# Reshaping a minibinder for a Pseudomonas DUF2622 protein

Our target is a DUF2622 domain-containing protein from Pseudomonas.

Target sequence: MANYMVRVEIFKADSEEYADLHKALEALGLKRTVQGDNGVLRMPPGTYYGASSLGTYELREKVKTIAAPFSYPADPSVFVSESSDWSGWLRLA

Starting binder: NPEESEEGMFLALELLLALMLAGGEDDEETEELFELFEKFMEKFREIYRERRRERREREREREREAGEEEQ

Modelled complex:
Amino acid sequence: MANYMVRVEIFKADSEEYADLHKALEALGLKRTVQGDNGVLRMPPGTYYGASSLGTYELREKVKTIAAPFSYPADPSVFVSESSDWSGWLRLA
Amino acid sequence: NPEESEEGMFLALELLLALMLAGGEDDEETEELFELFEKFMEKFREIYRERRRERREREREREREAGEEEQ
Repeated sequence: MANYMVRVEIFKADSEEYADLHKALEALGLKRTVQGDNGVLRMPPGTYYGASSLGTYELREKVKTIAAPFSYPADPSVFVSESSDWSGWLRLA
Repeated sequence: NPEESEEGMFLALELLLALMLAGGEDDEETEELFELFEKFMEKFREIYRERRRERREREREREREAGEEEQ
């Protein structure tokens, strides 16, 4: 079990498709928020954080598969980095 | 129509992912779940492809109506 920061870019999505992407990635354990000292904080656009038992390669593949329905005509861009620590200057969610 | 229930689709996705991640120690069961996941996501892709088609058709209809008003 490790923590991950994941960046996803999708193309030509409307607001409903973005919302559905967020919901689908949350089902995988990846949220657009992190728990800060002052409350729940919002990650920058297209940026997710969460724990997974998958390694970087498998997590990348699952994220790519989940994001694909919401991106057209280009495939989503996906970047996965294992996180041992985080620090941010973020707005409240 | 269960395929049209957006809530049902996301619930099924959530359950499928939970099973894939929670069970996990038996490679054969995990492999079967991953195959089911890929197949399920193909249905997602088709649904969203159809929604995009419908959205483009509505946009074309609005453009035709706007053009007719300028005549």

Every structure here is predicted, and every verdict on binding is computed from those structures rather than measured.

## 1. Y48F and R55H

We begin on the binder's second helix with Y48F and R55H. Y48 lies against target E17, D20, P69 and F70 and hydrogen-bonds to D20, while R55 forms salt bridges with target D14 and E17.

What follows for predicted binding is a large impairment. The model can no longer place the binder reliably. Losing the hydroxyl and losing the positive charge could each hurt beside these acidic residues, and we cannot separate the two.

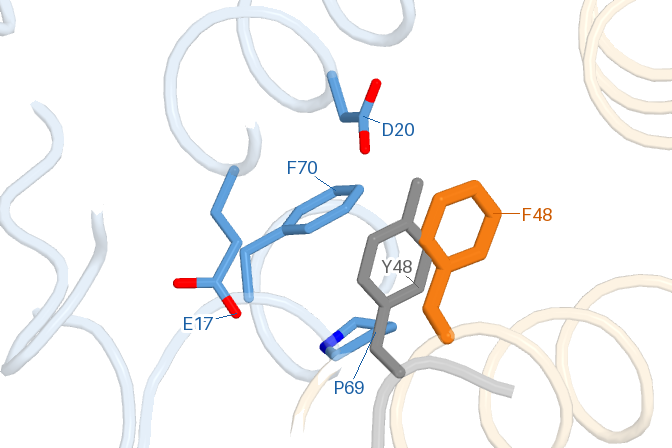
Y48F beside target E17, D20, P69 and F70, with the old side chain gray, the new one orange and target residues blue. The close-ups each come from a single predicted structure, whose polar contacts are dashed; the text counts only contacts that most of the models share.

## 2. E6D and Y48L

Now take E6D with Y48L. E6, on the first helix, sits near the like charges of target E16 and D20, and Y48 reaches from target D20 to P69 and F70.

For this variant, binding probably deteriorates sharply, and no trustworthy complex emerges. Aspartate keeps the negative charge, whereas leucine gives up both ring and hydroxyl. That makes Y48L the likelier cause, though it is not isolated.

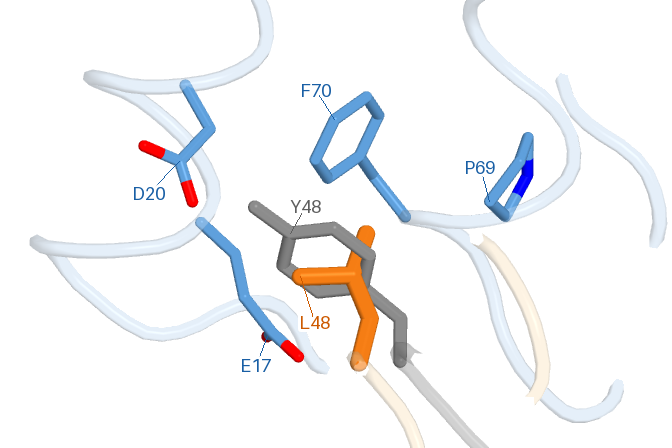
Y48L with target E17, D20, P69 and F70.

## 3. M20F

M20F replaces a first-helix methionine that rests against target K62.

The computed result is much weaker binding. Phenylalanine still meets K62, so the contacts alone do not explain it. Perhaps a rigid ring fits this spot less well than a flexible chain.

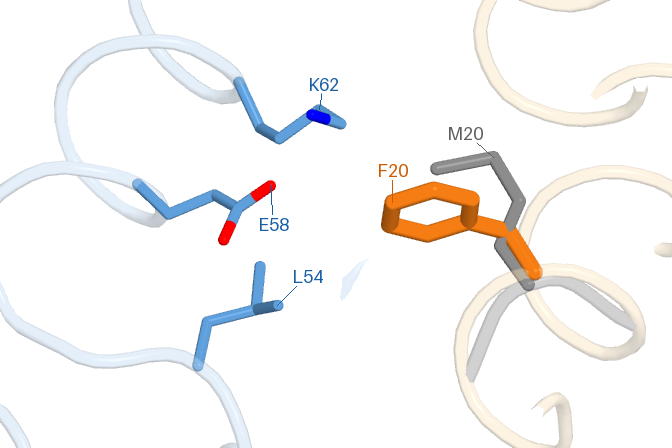
M20F with target L54, E58 and K62.

## 4. F10L

Earlier in that helix, F10 covers target D20, K23 and A24. The change is F10L.

The predicted verdict is a badly impaired binder, with no dependable placement on the target. In this sequence, the smaller leucine may supply too little surface to hold that end of the helix.

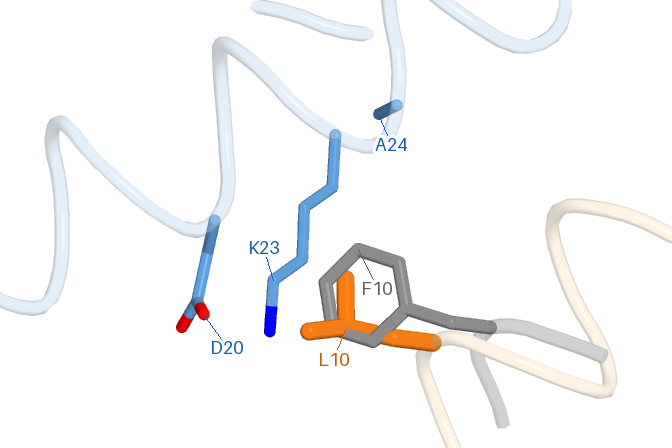
F10L with target D20, K23 and A24.

## 5. F37N and R55H

Next we pair F37N with R55H. F37, on the second helix, nestles against target K62, T65 and I66, and R55 pairs with target D14 and E17.

These changes bring a large predicted impairment and leave the binding arrangement uncertain. A small polar amide probably cannot replace the ring's nonpolar surface, but the mostly uncharged histidine may share the blame.

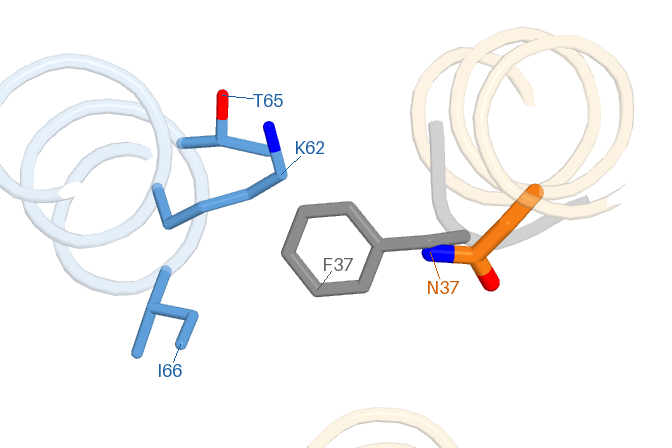
F37N, laid onto the earlier design's pose, with target K62, T65 and I66.

## 6. M41Y

One turn along, M41 touches target T65, I66 and P69. Here we try M41Y.

Binding probably falls off steeply, and the model finds no convincing fit. Tyrosine is bulkier and stiffer than methionine, so it may crowd the target helix.

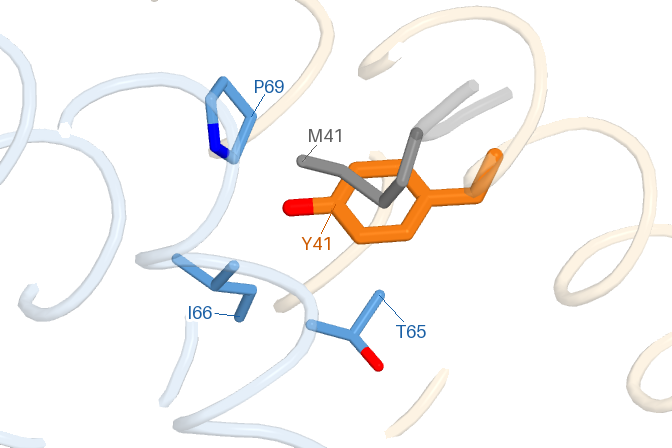
M41Y, laid onto the earlier design's pose, with target T65, I66 and P69.

## 7. E38Q

E38Q removes the charge from a second-helix glutamate that only grazes target T65.

We compute much weaker binding, with no reliable docked structure. So marginal a contact does not account for that, although the charge might matter to the binder's own helix or over a longer range.

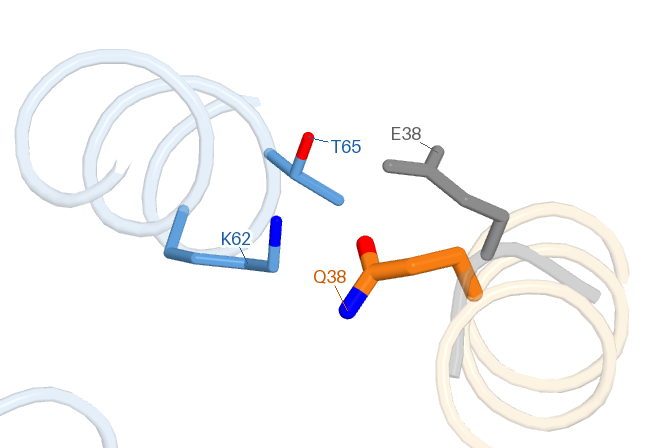
E38Q, laid onto the earlier design's pose, with target K62 and T65.

## 8. R49L

Consider R49L, also on the second helix. The arginine makes no lasting contact with the target.

The prediction this time is an improved binder. L49 settles against target Y72, plausibly because leucine offers the ring a compact nonpolar partner. Elsewhere, binder R56 gains a hydrogen bond to the backbone of target K12 and a salt bridge with D14, and binder F10 reaches target F70. Binder E6 is no longer close to target E16, while binder R51 loses its salt bridges to target E16 and D20.

We carry R49L forward, and this variant becomes the parent sequence.

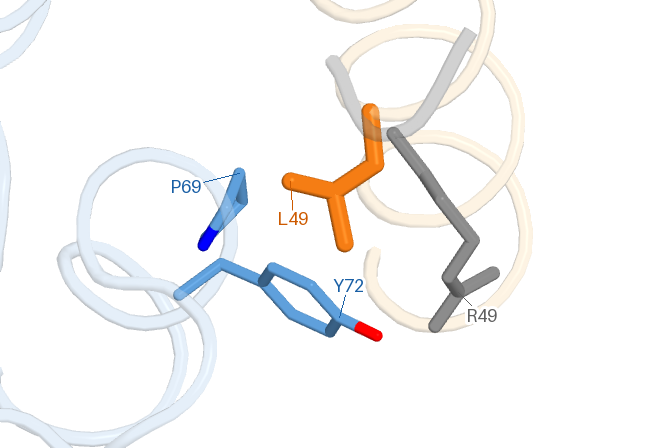
R49L with target P69 and Y72.

## 9. F37H

We return to F37, the binder ring against target K62, T65 and I66, with the single change F37H.

What follows is a severe loss of predicted binding, and the complex is poorly defined. Histidine keeps a ring, but a smaller, more polar one. Taken with the asparagine variant, this suggests the site needs a large hydrophobic side chain.

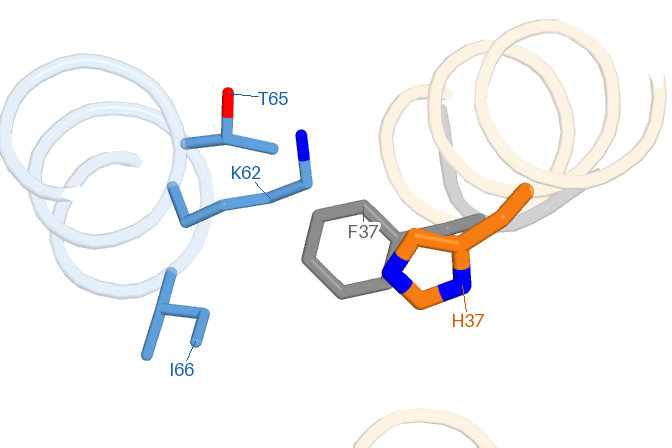
F37H, laid onto the earlier design's pose, with target K62, T65 and I66.

## 10. F34W and R51Y

F34W and R51Y both lie on the second helix. F34 leans on target K62, and R51 now has no persistent target partner.

For this variant, binding probably deteriorates. W34 keeps the K62 contact, Y51 touches and hydrogen-bonds to target E16, and binder L21 reaches target L28. However, binder M20 loses K62. The larger tryptophan may displace it, though we cannot assign the outcome to either change.

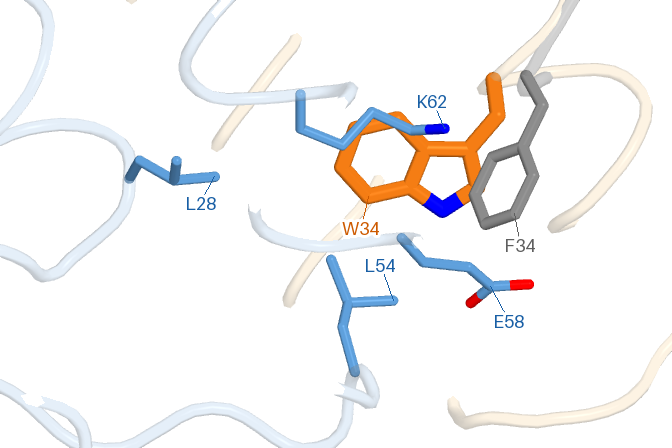
F34W with target L28, L54, E58 and K62.

## 11. F10L and L21A

Now we shrink two first-helix residues, with F10L and L21A. In the parent sequence, F10 contacts target D20, K23 and F70, and L21 contacts target L54.

The computation gives tighter binding. L10 touches only D20, and A21 sits against target L28. Binder L17 gains target A24, binder F34 gains L54, and binder R52 gains Y72. Smaller side chains may let the helices settle more closely onto the target.

Remember that F10L alone was very damaging in the starting binder. Here it has both L21A and R49L for company, so its effect may depend on context, or L21A may outweigh it. Both new changes join R49L in the parent sequence.

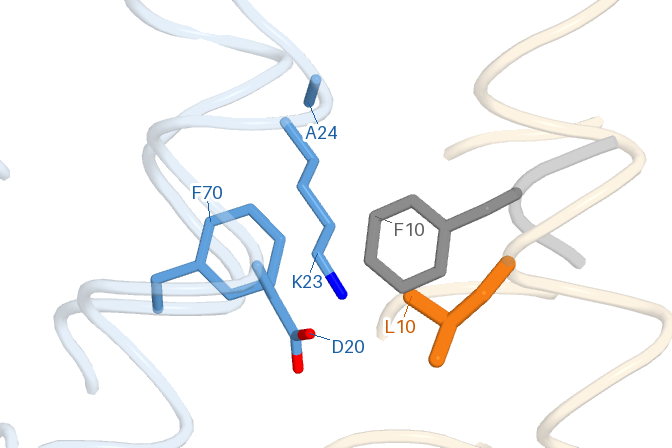
F10L with target D20, K23, A24 and F70.

## 12. F34W and E42R

Here F34W comes with E42R. F34 now touches target L54 and K62, while E42, on the same helix, has no regular contact with the target.

The predicted verdict is an impaired binder. W34 keeps both partners, R42 finds none, and binder E25 comes against target S53. Once again binder M20 loses target K62. That recurrence points toward crowding by tryptophan, but the charge reversal could also contribute.

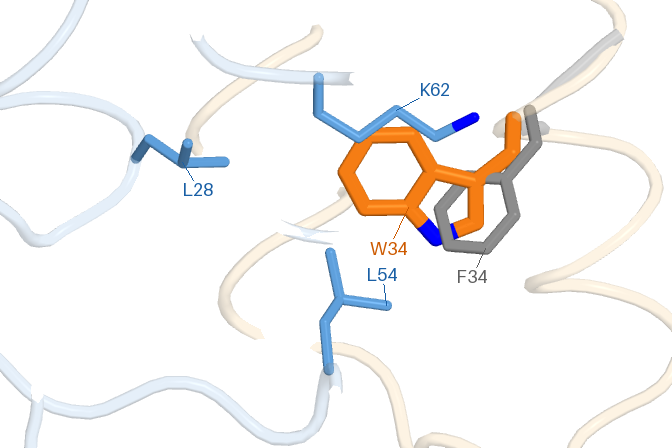
F34W with target L28, L54 and K62.

## 13. E28R and T30A

E28R and T30A alter the start of the binder's second helix, where neither original residue holds onto the target.

The modelled consequence is a large impairment. Neither replacement engages the target. Far away, binder R52 trades its contact with the target's Y72 side chain for a hydrogen bond to the K12 backbone and a salt bridge with E17. These shifts do not clearly explain the loss. One possibility is that the changes unsettle the beginning of the helix, where acidic residues and threonine often help.

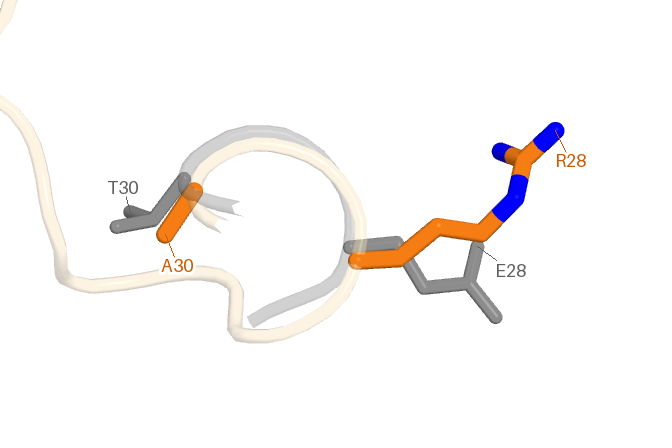
E28R and T30A, with no target residue close enough to be drawn.

## 14. M20F and R51Y

This variant combines M20F and R51Y. M20 rests on target K62, and R51 has no stable partner across the interface.

Binding probably deteriorates a great deal. F20 stays on K62, and Y51 again touches and hydrogen-bonds to target E16. Given its earlier showing alone, M20F is the natural suspect, and the added hydrogen bond does not rescue the pair.

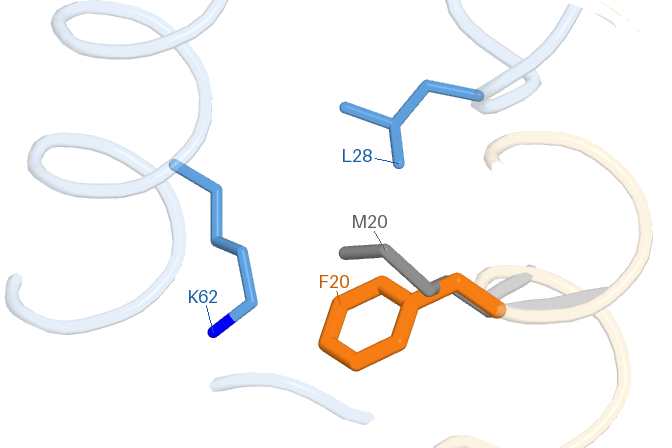
M20F with target L28 and K62.

## 15. M20F and E25A

Now M20F accompanies E25A. M20 has its contact with target K62, while E25, in the loop between the binder's helices, makes no consistent contact.

Computed binding is much weaker. Yet F20 touches target L28 and L54 as well as K62, and binder E14 meets target A27, while A25 stays unengaged. More contact need not mean a better fit, and the ring may be awkwardly accommodated.

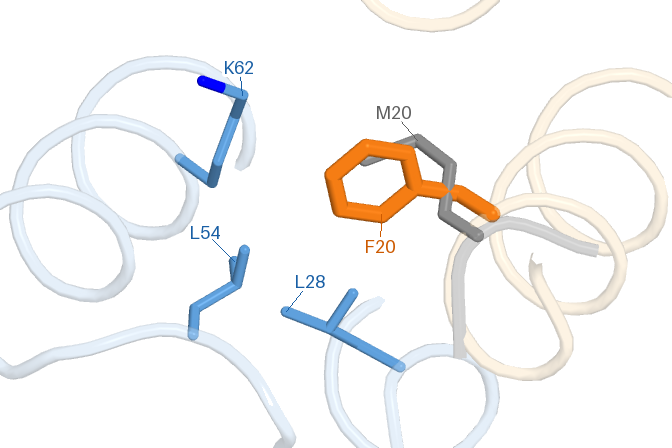
M20F with target L28, L54 and K62.

## 16. E25A

Next is E25A by itself, trimming that loop glutamate with no fixed target partner.

The predicted verdict is a roughly equivalent binder. Alanine makes no lasting contact either, so this side chain seems to matter little. That points to M20F as the source of the previous variant's loss. We keep the parent sequence, with E25.

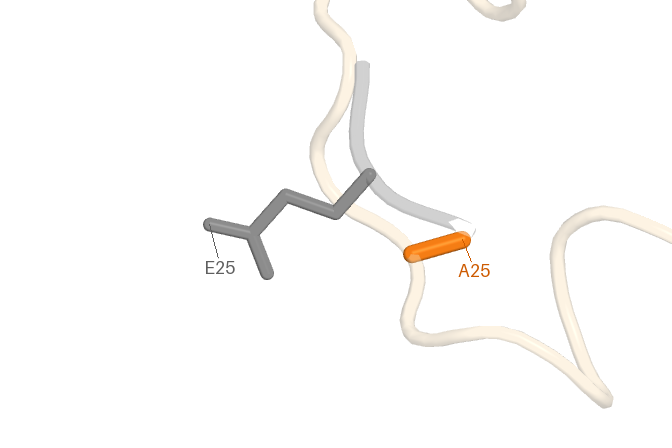
E25A, with the old binder laid onto the new pose and no target residue close enough to be drawn.

## 17. M20F and F34W

M20F and F34W enlarge two binder residues that share target K62, with F34 also touching target L54.

What follows is a large drop in predicted binding. F20 merely brushes target L28, W34 keeps K62 but loses L54, and binder F37 loses K62 too. The two bigger side chains probably compete for limited room, although M20F already fares this poorly alone.

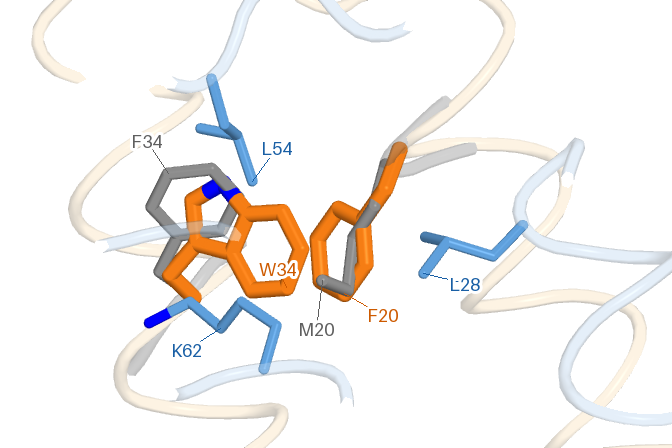
F34W and M20F with target L28, L54 and K62.

## 18. R55I

R55I sits toward the far end of the second helix. In the parent sequence, R55 forms salt bridges with target D14, E16 and E17 and lies along E16.

For this variant, binding probably deteriorates drastically, and the model cannot settle on a complex. Isoleucine has neither the reach nor the charge to engage this acidic cluster. The same reasoning fits both earlier variants containing R55H.

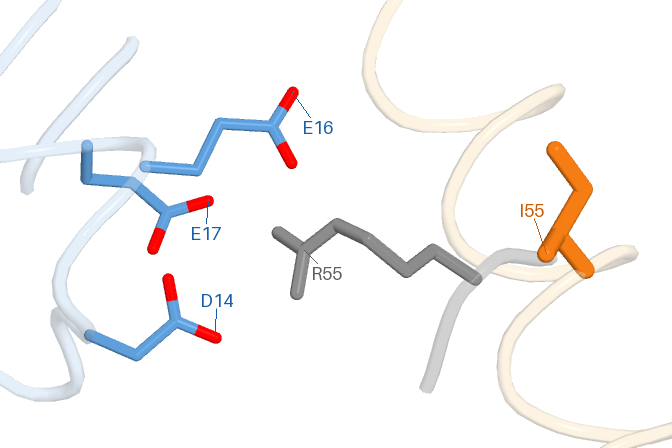
R55I, laid onto the earlier design's pose, with target D14, E16 and E17.

## What this target wants

The best design is variant 11, carrying F10L, L21A and R49L. Its interface is modelled with confidence, and it is predicted to bind far better than the starting binder.

Final binder: NPEESEEGMLLALELLLALMAAGGEDDEETEELFELFEKFMEKFREIYLERRRERREREREREREAGEEEQ

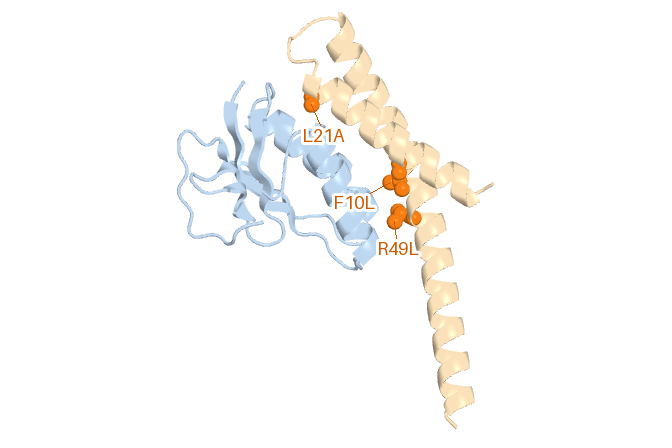
The final complex, with the target pale blue, the binder pale orange and side chains that differ from the start as orange spheres.

The predictions favor a closely fitted hydrophobic face. Binder L17 and A21 meet target L28, while binder M20, F34, F37 and M41 cover the surface from target L54 through K62 to P69. Position 37 favors phenylalanine over polar side chains, and positions 20 and 41 favor methionine over the aromatic rings tried. Binder F44 continues this face onto target P69 and F70, and L49 extends it to Y72. Small side chains at 10 and 21 are favored as a pair, in the presence of L49.

At the target's acidic end, the predictions favor hydrogen-bond donors and long, positive side chains. Binder Y48 joins ring contacts to a hydrogen bond with target D20. Binder R55 and R56 engage the cluster of target D14, E16 and E17, with binder R52 lying between target E17 and Y72.

The models argue against extra bulk around target K62, against removing the charge at binder position 55, and, less cleanly, against replacing binder Y48. They also counsel care with residues that hardly meet the target: E25A is tolerated, but E38Q and the E28R and T30A pair are predicted to cost a great deal.